# Mutational analysis of a minibinder against ribonuclease P protein component 4

The target was ribonuclease P protein component 4 from Methanococcus maripaludis.

Target sequence: MKLKKKFLEKSKKIAEERIDVLMNLAEKESKDGKADRSKNYVLLGKKIAMRMRMPYPKEWKRRICKNCGSFLIYGKNARVRTKAKNYPHVVITCLECNSITRIPIKTEKK

Starting binder sequence: SLAEKLKKAIKNGASLDELQSILVQIANSDSKEALKAAKEAKKEVEKIPDTEEGKEIKKPLKIMIDLIIIMAQHS

The two are predicted to dock like this:
Amino acid sequence: MKLKKKFLEKSKKIAEERIDVLMNLAEKESKDGKADRSKNYVLLGKKIAMRMRMPYPKEWKRRICKNCGSFLIYGKNARVRTKAKNYPHVVITCLECNSITRIPIKTEKK
Amino acid sequence: SLAEKLKKAIKNGASLDELQSILVQIANSDSKEALKAAKEAKKEVEKIPDTEEGKEIKKPLKIMIDLIIIMAQHS
């Protein structure tokens, strides 16, 4: 029983490494204008992380549109603006699906 | 089967986008079917010649297939 759990942890580590490679490919393809190809990489990585109950890598989380799965390239398929009303935050607009994400500038509190 | 669909698509010169779409469908199958189809897909992708164009197709497909196999074996 414990051996099967150890195999699972090893498999998760290998999957994490593969997902990182896949996300780098997604970034490259998005920069090259191949949006559908990039989205397929993002979709697969998210599906596998969910099925294996893995946290999605933090460095990729904000670089992907939650609504449509586009890999965001600021100045190309995403617009970034800074707002200070109410509280300091960043507004990210995905130009592929027009969804908006607001991210506080200060460190997380919970 | 989805593995035969991928094999035919490779033979017909399908784009990388089409091949990836088939792999996503394989990933959505139940674990036994996904594992079987992904292993067959691996064999077919290995047959793609190692030309410069072929390497560009094989690299992302191999990564996707490896991930599908790991996921299916986990389940």
């Amino acid at each position: 029983m414990k051996l099967k759990k150890k195999f699972l942890e090893k498999s998760k580590k290998i999957a994490e490494e593969r997902i990182d490679v896949l996300m780098n490919l997604a970034e490259k393809e998005s920069k090259d204008g191949k949006a559908d190809r990039s989205k397929n990489y993002v979709l697969l990585g998210k599906k596998i992380a969910m099925r294996m109950r893995m946290p999605y890598p933090k460095e990729w989380k904000r670089r992907i549109c939650k609504n449509c799965g586009s890999f965001l390239i600021y100045g190309k398929n995403a617009r970034v603006r800074t707002k200070a009303k109410n509280y300091p935050h960043v507004v990210i607009t995905c130009l592929e699906c027009n969804s908006i994400t607001r991210i506080p500038i200060k460190t997380e509190k919970k | 089967s989805l593995a035969e669909k991928l094999k035919k698509a490779i033979k017909n010169g399908a784009s990388l986008d089409e091949l990836q779409s088939i792999l996503v469908q394989i990933a959505n199958s139940d674990s036994k079917e996904a594992l079987k189809a992904a292993k067959e897909a691996k064999k077919e992708v290995e047959k793609i010649p190692d030309t410069e164009e072929g390497k560009e197709i094989k690299k992302p497909l191999k990564i996707m297939i490896d991930l599908i196999i790991i996921m299916a074996q986990h389940s």

All structures and outcomes below reflect a computational prediction of the interface, and none was measured in a laboratory.

Round 1. The binder mutations E4D/K8N/S31P/I48L left predicted binding about the same. Only S31, in helix 3, had made steady contact, and proline removed its hydrogen bond to target R51. That bond seemed dispensable, although new packing elsewhere may have compensated. The starting design remained the incumbent.

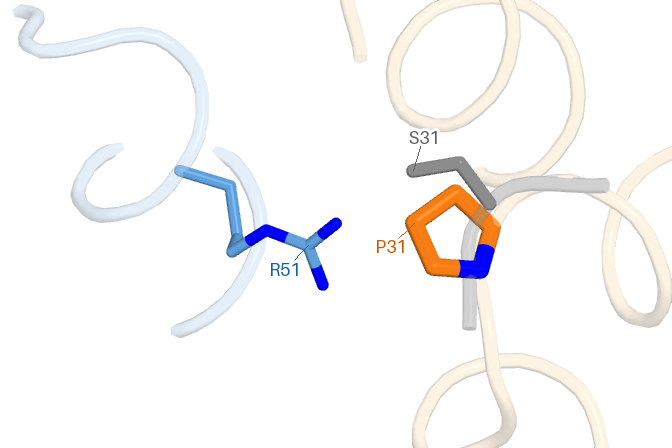
S31P beside target R51, with the old side chain gray, the new one orange and the target blue. These views use one predicted model apiece and draw its polar contacts as dashes; only those that persist from model to model count as bonds in the text.

Round 2. With L16E/Q20L/I63Y/H74M, the design ranked lower. In helix 2, L16 had rested against target R37, and Q20 had hydrogen-bonded to target N40 and Y41. In helix 4, I63 and H74 had covered hydrophobic patches. The mutant could not be placed reliably, leaving the cause unresolved.

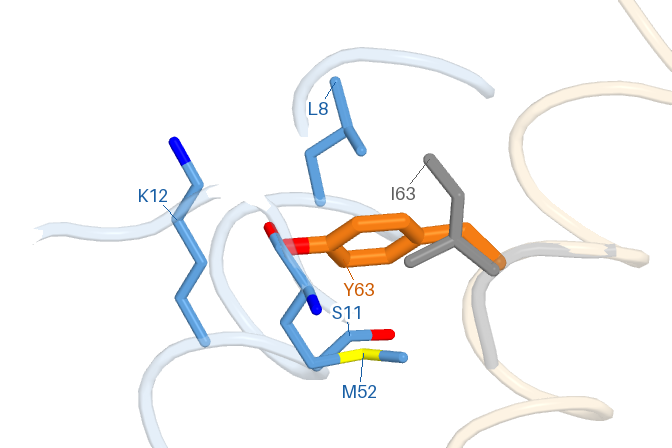
I63Y near target L8, S11, K12 and M52, with the old binder overlaid on the new pose.

Round 3. Predicted affinity decreased with L67M/H74W, both in helix 4. L67 had nestled among target A15, R18, I19 and I48, whereas methionine reached only R18 and I48. Tryptophan made broader contact than histidine, but binder E66's position, then occupied by aspartate, lost its salt bridge to target R18. The extra bulk may have disturbed the seating of the helix.

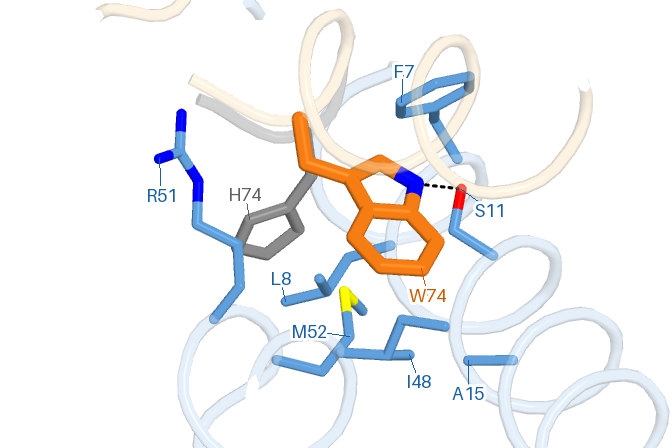
H74W among target F7, S11, A15, I48 and M52.

Round 4. Computed binding went down sharply with D17Y/Q20D/I63V/I70F, and no dependable pose emerged. Tyrosine removed the helix 2 charge that had paired with target R37, while phenylalanine may have crowded the space I70 had filled beside target S11, I14 and M52. Neither effect was isolated.

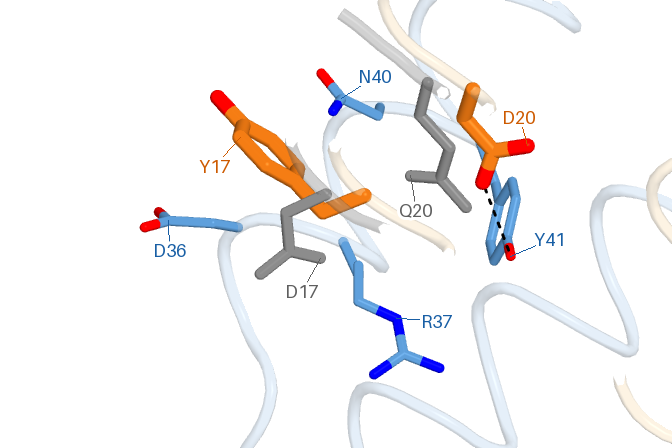
Q20D and D17Y near target D36, R37, N40 and Y41.

Round 5. D17Y/M64E made predicted binding far weaker and left the binder's placement uncertain. M64, in helix 4, had lain against target Y41 and L44, where burying a carboxylate would probably be costly. Removing the salt-bridge partner of target R37 could also have contributed.

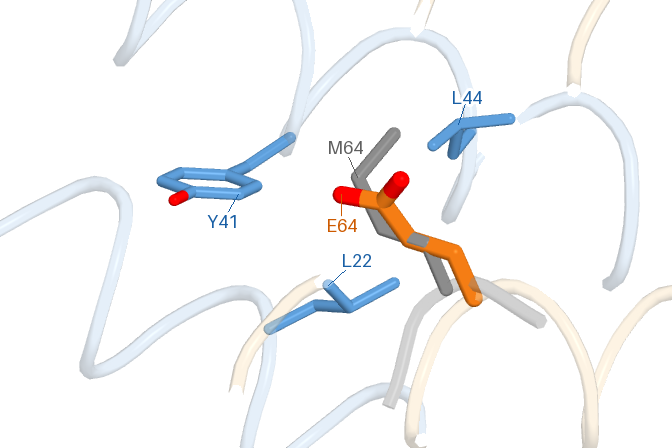
M64E beside target L22, Y41 and L44.

Round 6. The S21Q/L67M variant ranked lower, with no trustworthy bound structure. S21, in helix 2, had only grazed target N40, whereas L67 had been well surrounded. Together with round 3, this suggested that the pocket preferred branched leucine to flexible methionine, although L67M was never tested alone.

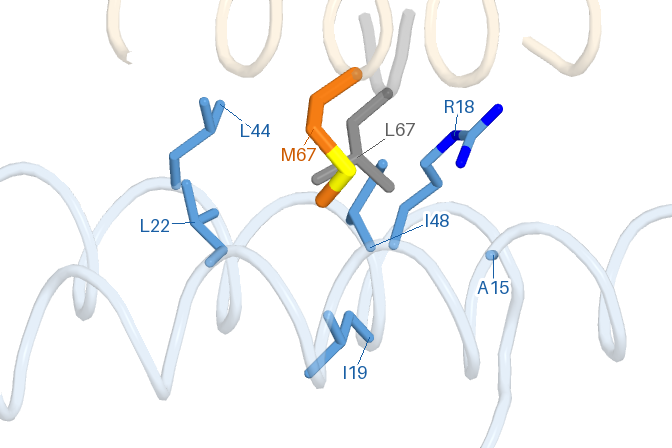
L67M among target A15, R18, I19, L22, L44 and I48.

Round 7. With I63V/D66E/H74N/S75Q, predicted affinity increased greatly, and this variant became the incumbent. Along helix 4, V63 and the longer E66 both added packing against target R18, with the salt bridge preserved. N74 retained contact with target L8 and M52, reached F7 and hydrogen-bonded to S11. The terminal Q75 bonded to the backbone of target R51, a residue also newly engaged by the backbones of binder A27 and S29. Better polar pairing plausibly helped, but no single mutation could be credited.

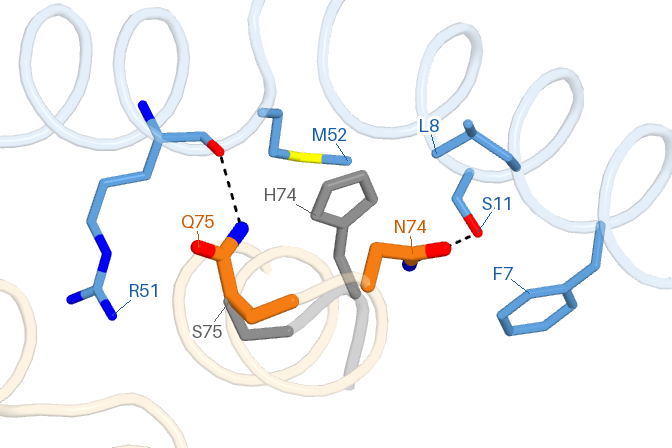
H74N and S75Q with target F7, L8, S11, R51 and M52.

Round 8. On the new incumbent, Q20Y/S21L/A27K/P60F was expected to hurt severely. Its pose was too uncertain to interpret. Binder Q20 and P60 had both touched target Y41, so two added rings might have crowded it, and K27 introduced positive charge where helix 2 had met target R51.

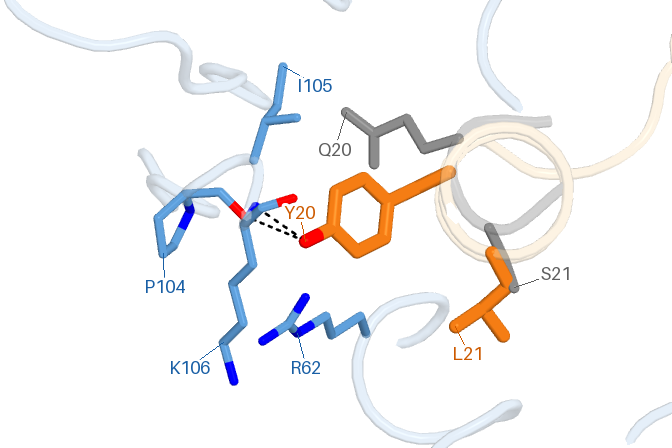
Q20Y and S21L near target R62, P104, I105 and K106, with the old binder overlaid on the new pose.

Round 9. Computed binding went down with S31Y/Q75D. Y31 gained packing and a hydrogen bond with target R51, but D75 gave up the terminal bond to that residue's backbone. Binder N74 also lost target F7, L8 and S11, suggesting that a loosened C-terminus outweighed the gain.

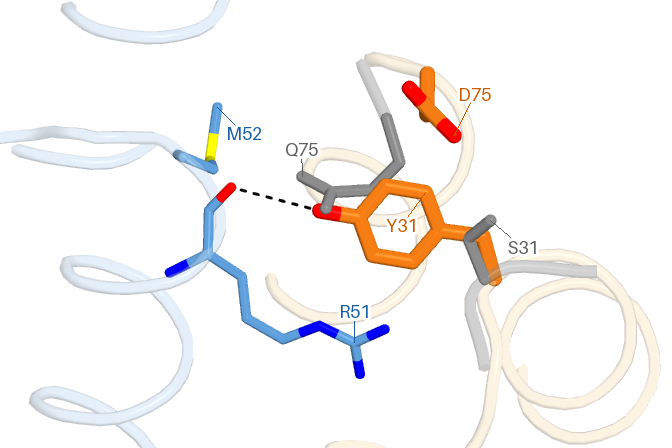
S31Y and Q75D beside target R51 and M52.

Round 10. N28W/V63L/E66Q/I70G ranked level with the incumbent. The binder shifted, and W28 in helix 2 traded a hydrogen bond to target K47 for packing against K46, K47 and M50 and a bond to the L43 backbone. Binder positions 66 and 70 disengaged, and L63 made only glancing contact. The new surface may have offset these losses, but the mutations were not kept.

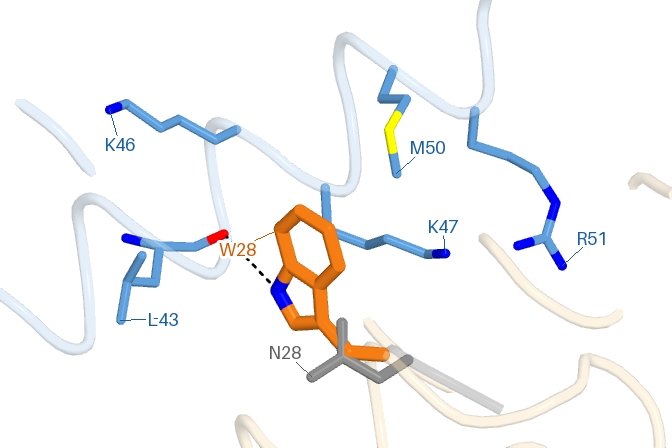
N28W among target L43, K46, K47, M50 and R51.

Round 11. Predicted binding was much weaker for D17E/Q20L/E66W/L67V, which had no well-defined placement. Valine may have underfilled the pocket occupied by L67, while tryptophan put a bulky ring where E66 had paired with target R18. The two helix 2 mutations could not be excluded as causes.

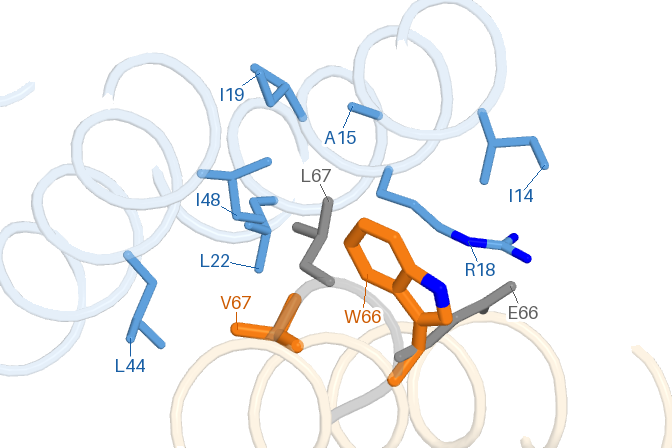
L67V and E66W near target I14, A15, R18, I19, L22 and I48.

Round 12. S21N/N74Q ranked far lower. Local contacts did not explain this, since N21 gained a hydrogen bond to target N40 and Q74 kept all of asparagine's partners. Elsewhere, the backbones of binder A27 and S29 released target R51, perhaps because the larger side chains altered the fit.

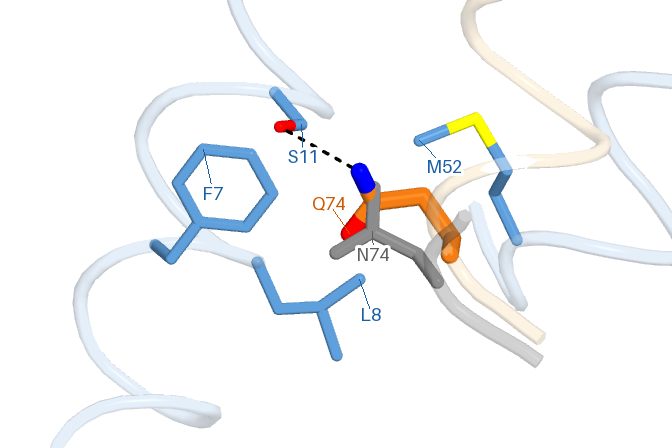
N74Q with target F7, L8, S11 and M52.

Round 13. Predicted affinity was essentially unchanged by E52P/E66N in helix 4, and the incumbent stayed. Binder position 52 made no steady contact before or after. N66 lost both the packing and the salt bridge with target R18, implying that this charge pair was not essential.

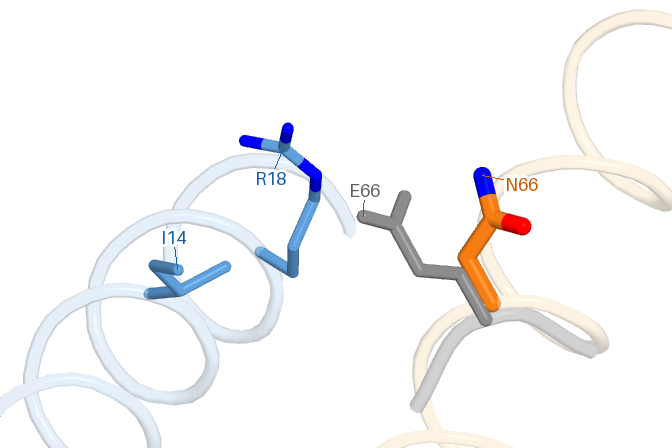
E66N near target I14 and R18.

Round 14. V24Q/M71D was expected to hurt. M71, in helix 4, had sat against target I48, R51 and M52. Aspartate kept these neighbours and formed a salt bridge to R51, but its charge probably suited the hydrophobic surroundings poorly. In helix 2, Q24 only brushed target N40, where valine had packed.

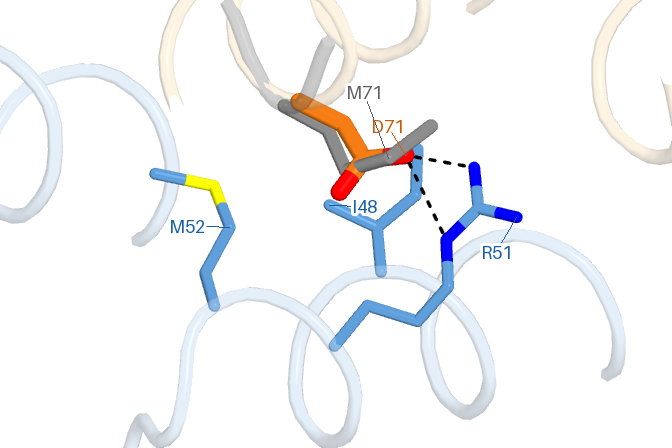
M71D beside target I48, R51 and M52.

Round 15. Computed binding went up slightly with E53K/K55R, and both mutations were carried forward. Neither helix 4 position made steady contact with the target before or after, so the contacts offered no explanation.

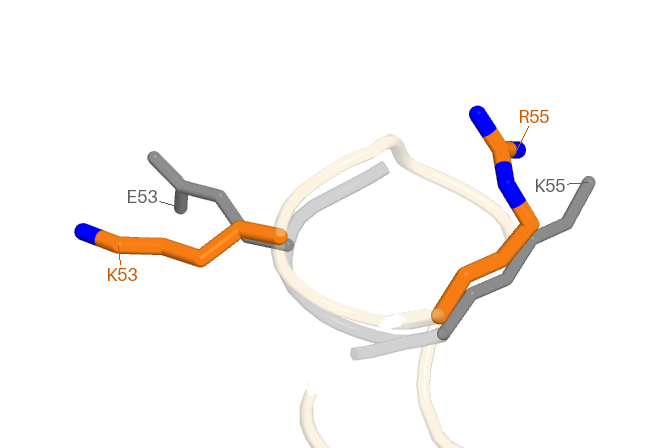
E53K and K55R, with no target residue close enough to draw.

Round 16. K8N/K59L made little difference to predicted binding and was not retained. These sites, in helices 1 and 4, lacked steady target contacts in this comparison. Elsewhere, binder P60 picked up target L25 and Q20 bonded to target N40, while N74 lost target M52.

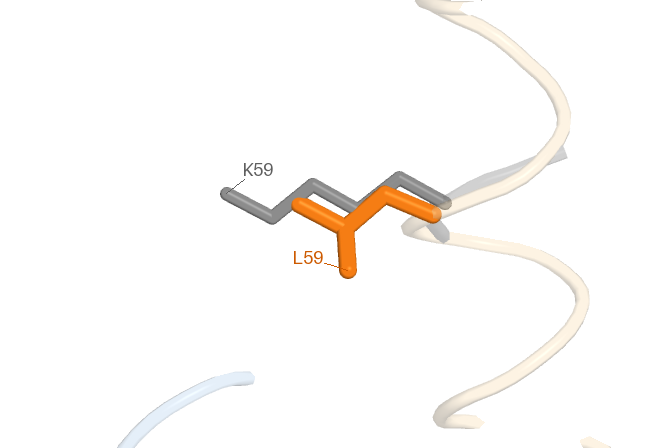
K59L, with no target residue within drawing range.

Round 17. Q20V/K32G ranked slightly higher and became the incumbent. V20 gave up a hydrogen bond to the target R37 backbone but still lay against N40 and Y41, and binder D17 and V24 gained packing nearby. A compact nonpolar side chain therefore appeared sufficient. G32, in helix 3, made no steady contact, though an indirect contribution remained possible.

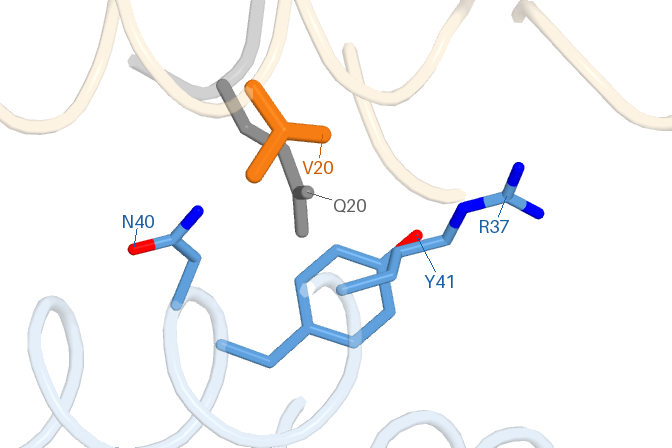
Q20V beside target R37, N40 and Y41.

Round 18. Predicted affinity decreased with L16K/P60W/V63Q/L67Q. Binder position 16 moved from target R37 to L25 and Y41, while W60 and Q63 scarcely reached the target. Q67 hydrogen-bonded to target R18 but lost I19, and binder D17 approached the like-charged target E29. Polar groups seemed poor substitutes for the hydrophobic face of helix 4.

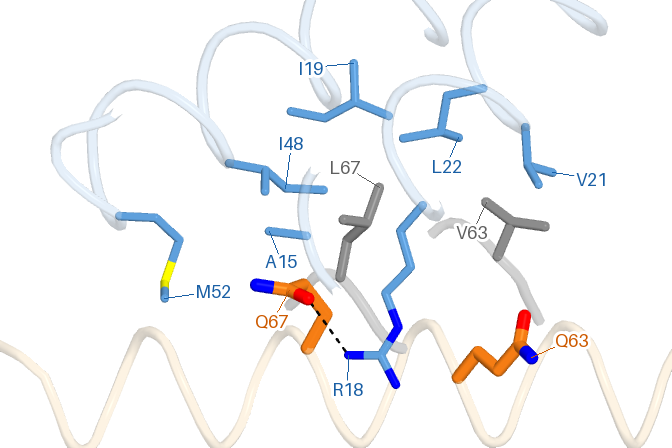
L67Q and V63Q among target A15, R18, I19, V21, L22 and I48.

The best design came from round 17 and carried Q20V/K32G/E53K/K55R/I63V/D66E/H74N/S75Q. It ranked far higher than the start, with a confidently predicted interface.

Final binder sequence: SLAEKLKKAIKNGASLDELVSILVQIANSDSGEALKAAKEAKKEVEKIPDTEKGREIKKPLKVMIELIIIMAQNQ

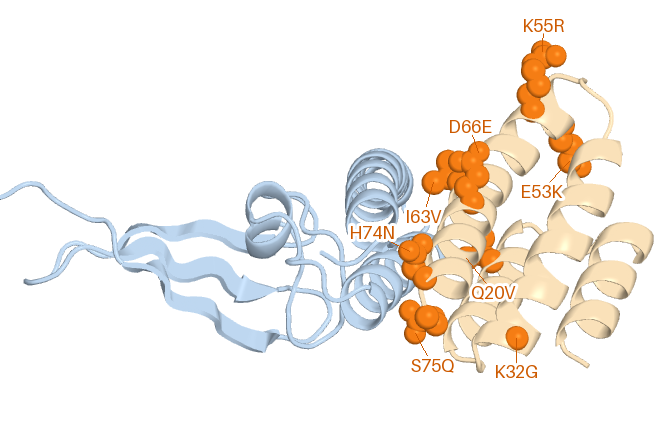
The final complex, with the target pale blue, the binder pale orange and the mutated side chains as orange spheres.

Overall, the predictions favored an aliphatic face on binder helix 4, made of V63, M64, L67, I70 and M71, over the target surface around A15, I19, L22, L44, I48 and M52. They also favored designs ending in the amides N74 and Q75, which bonded to target S11 and the R51 backbone. The binder backbone at A27 and S29 gripped R51 as well. Along helix 2, the preferred design paired an acidic D17 with target R37, set compact V20 and V24 against target N40, Y41 and L43, and bonded N28 to target K47. The salt bridge from binder position 66 appeared optional.

The predictions disfavored variants that replaced binder L67 or D17, put an acid at 64, 71 or 75, or placed glutamine, methionine or tryptophan at 74. Because mutations always came in groups, these preferences remained inferences, but added hydrogen bonds and salt bridges did not reliably make up for a disturbed fit.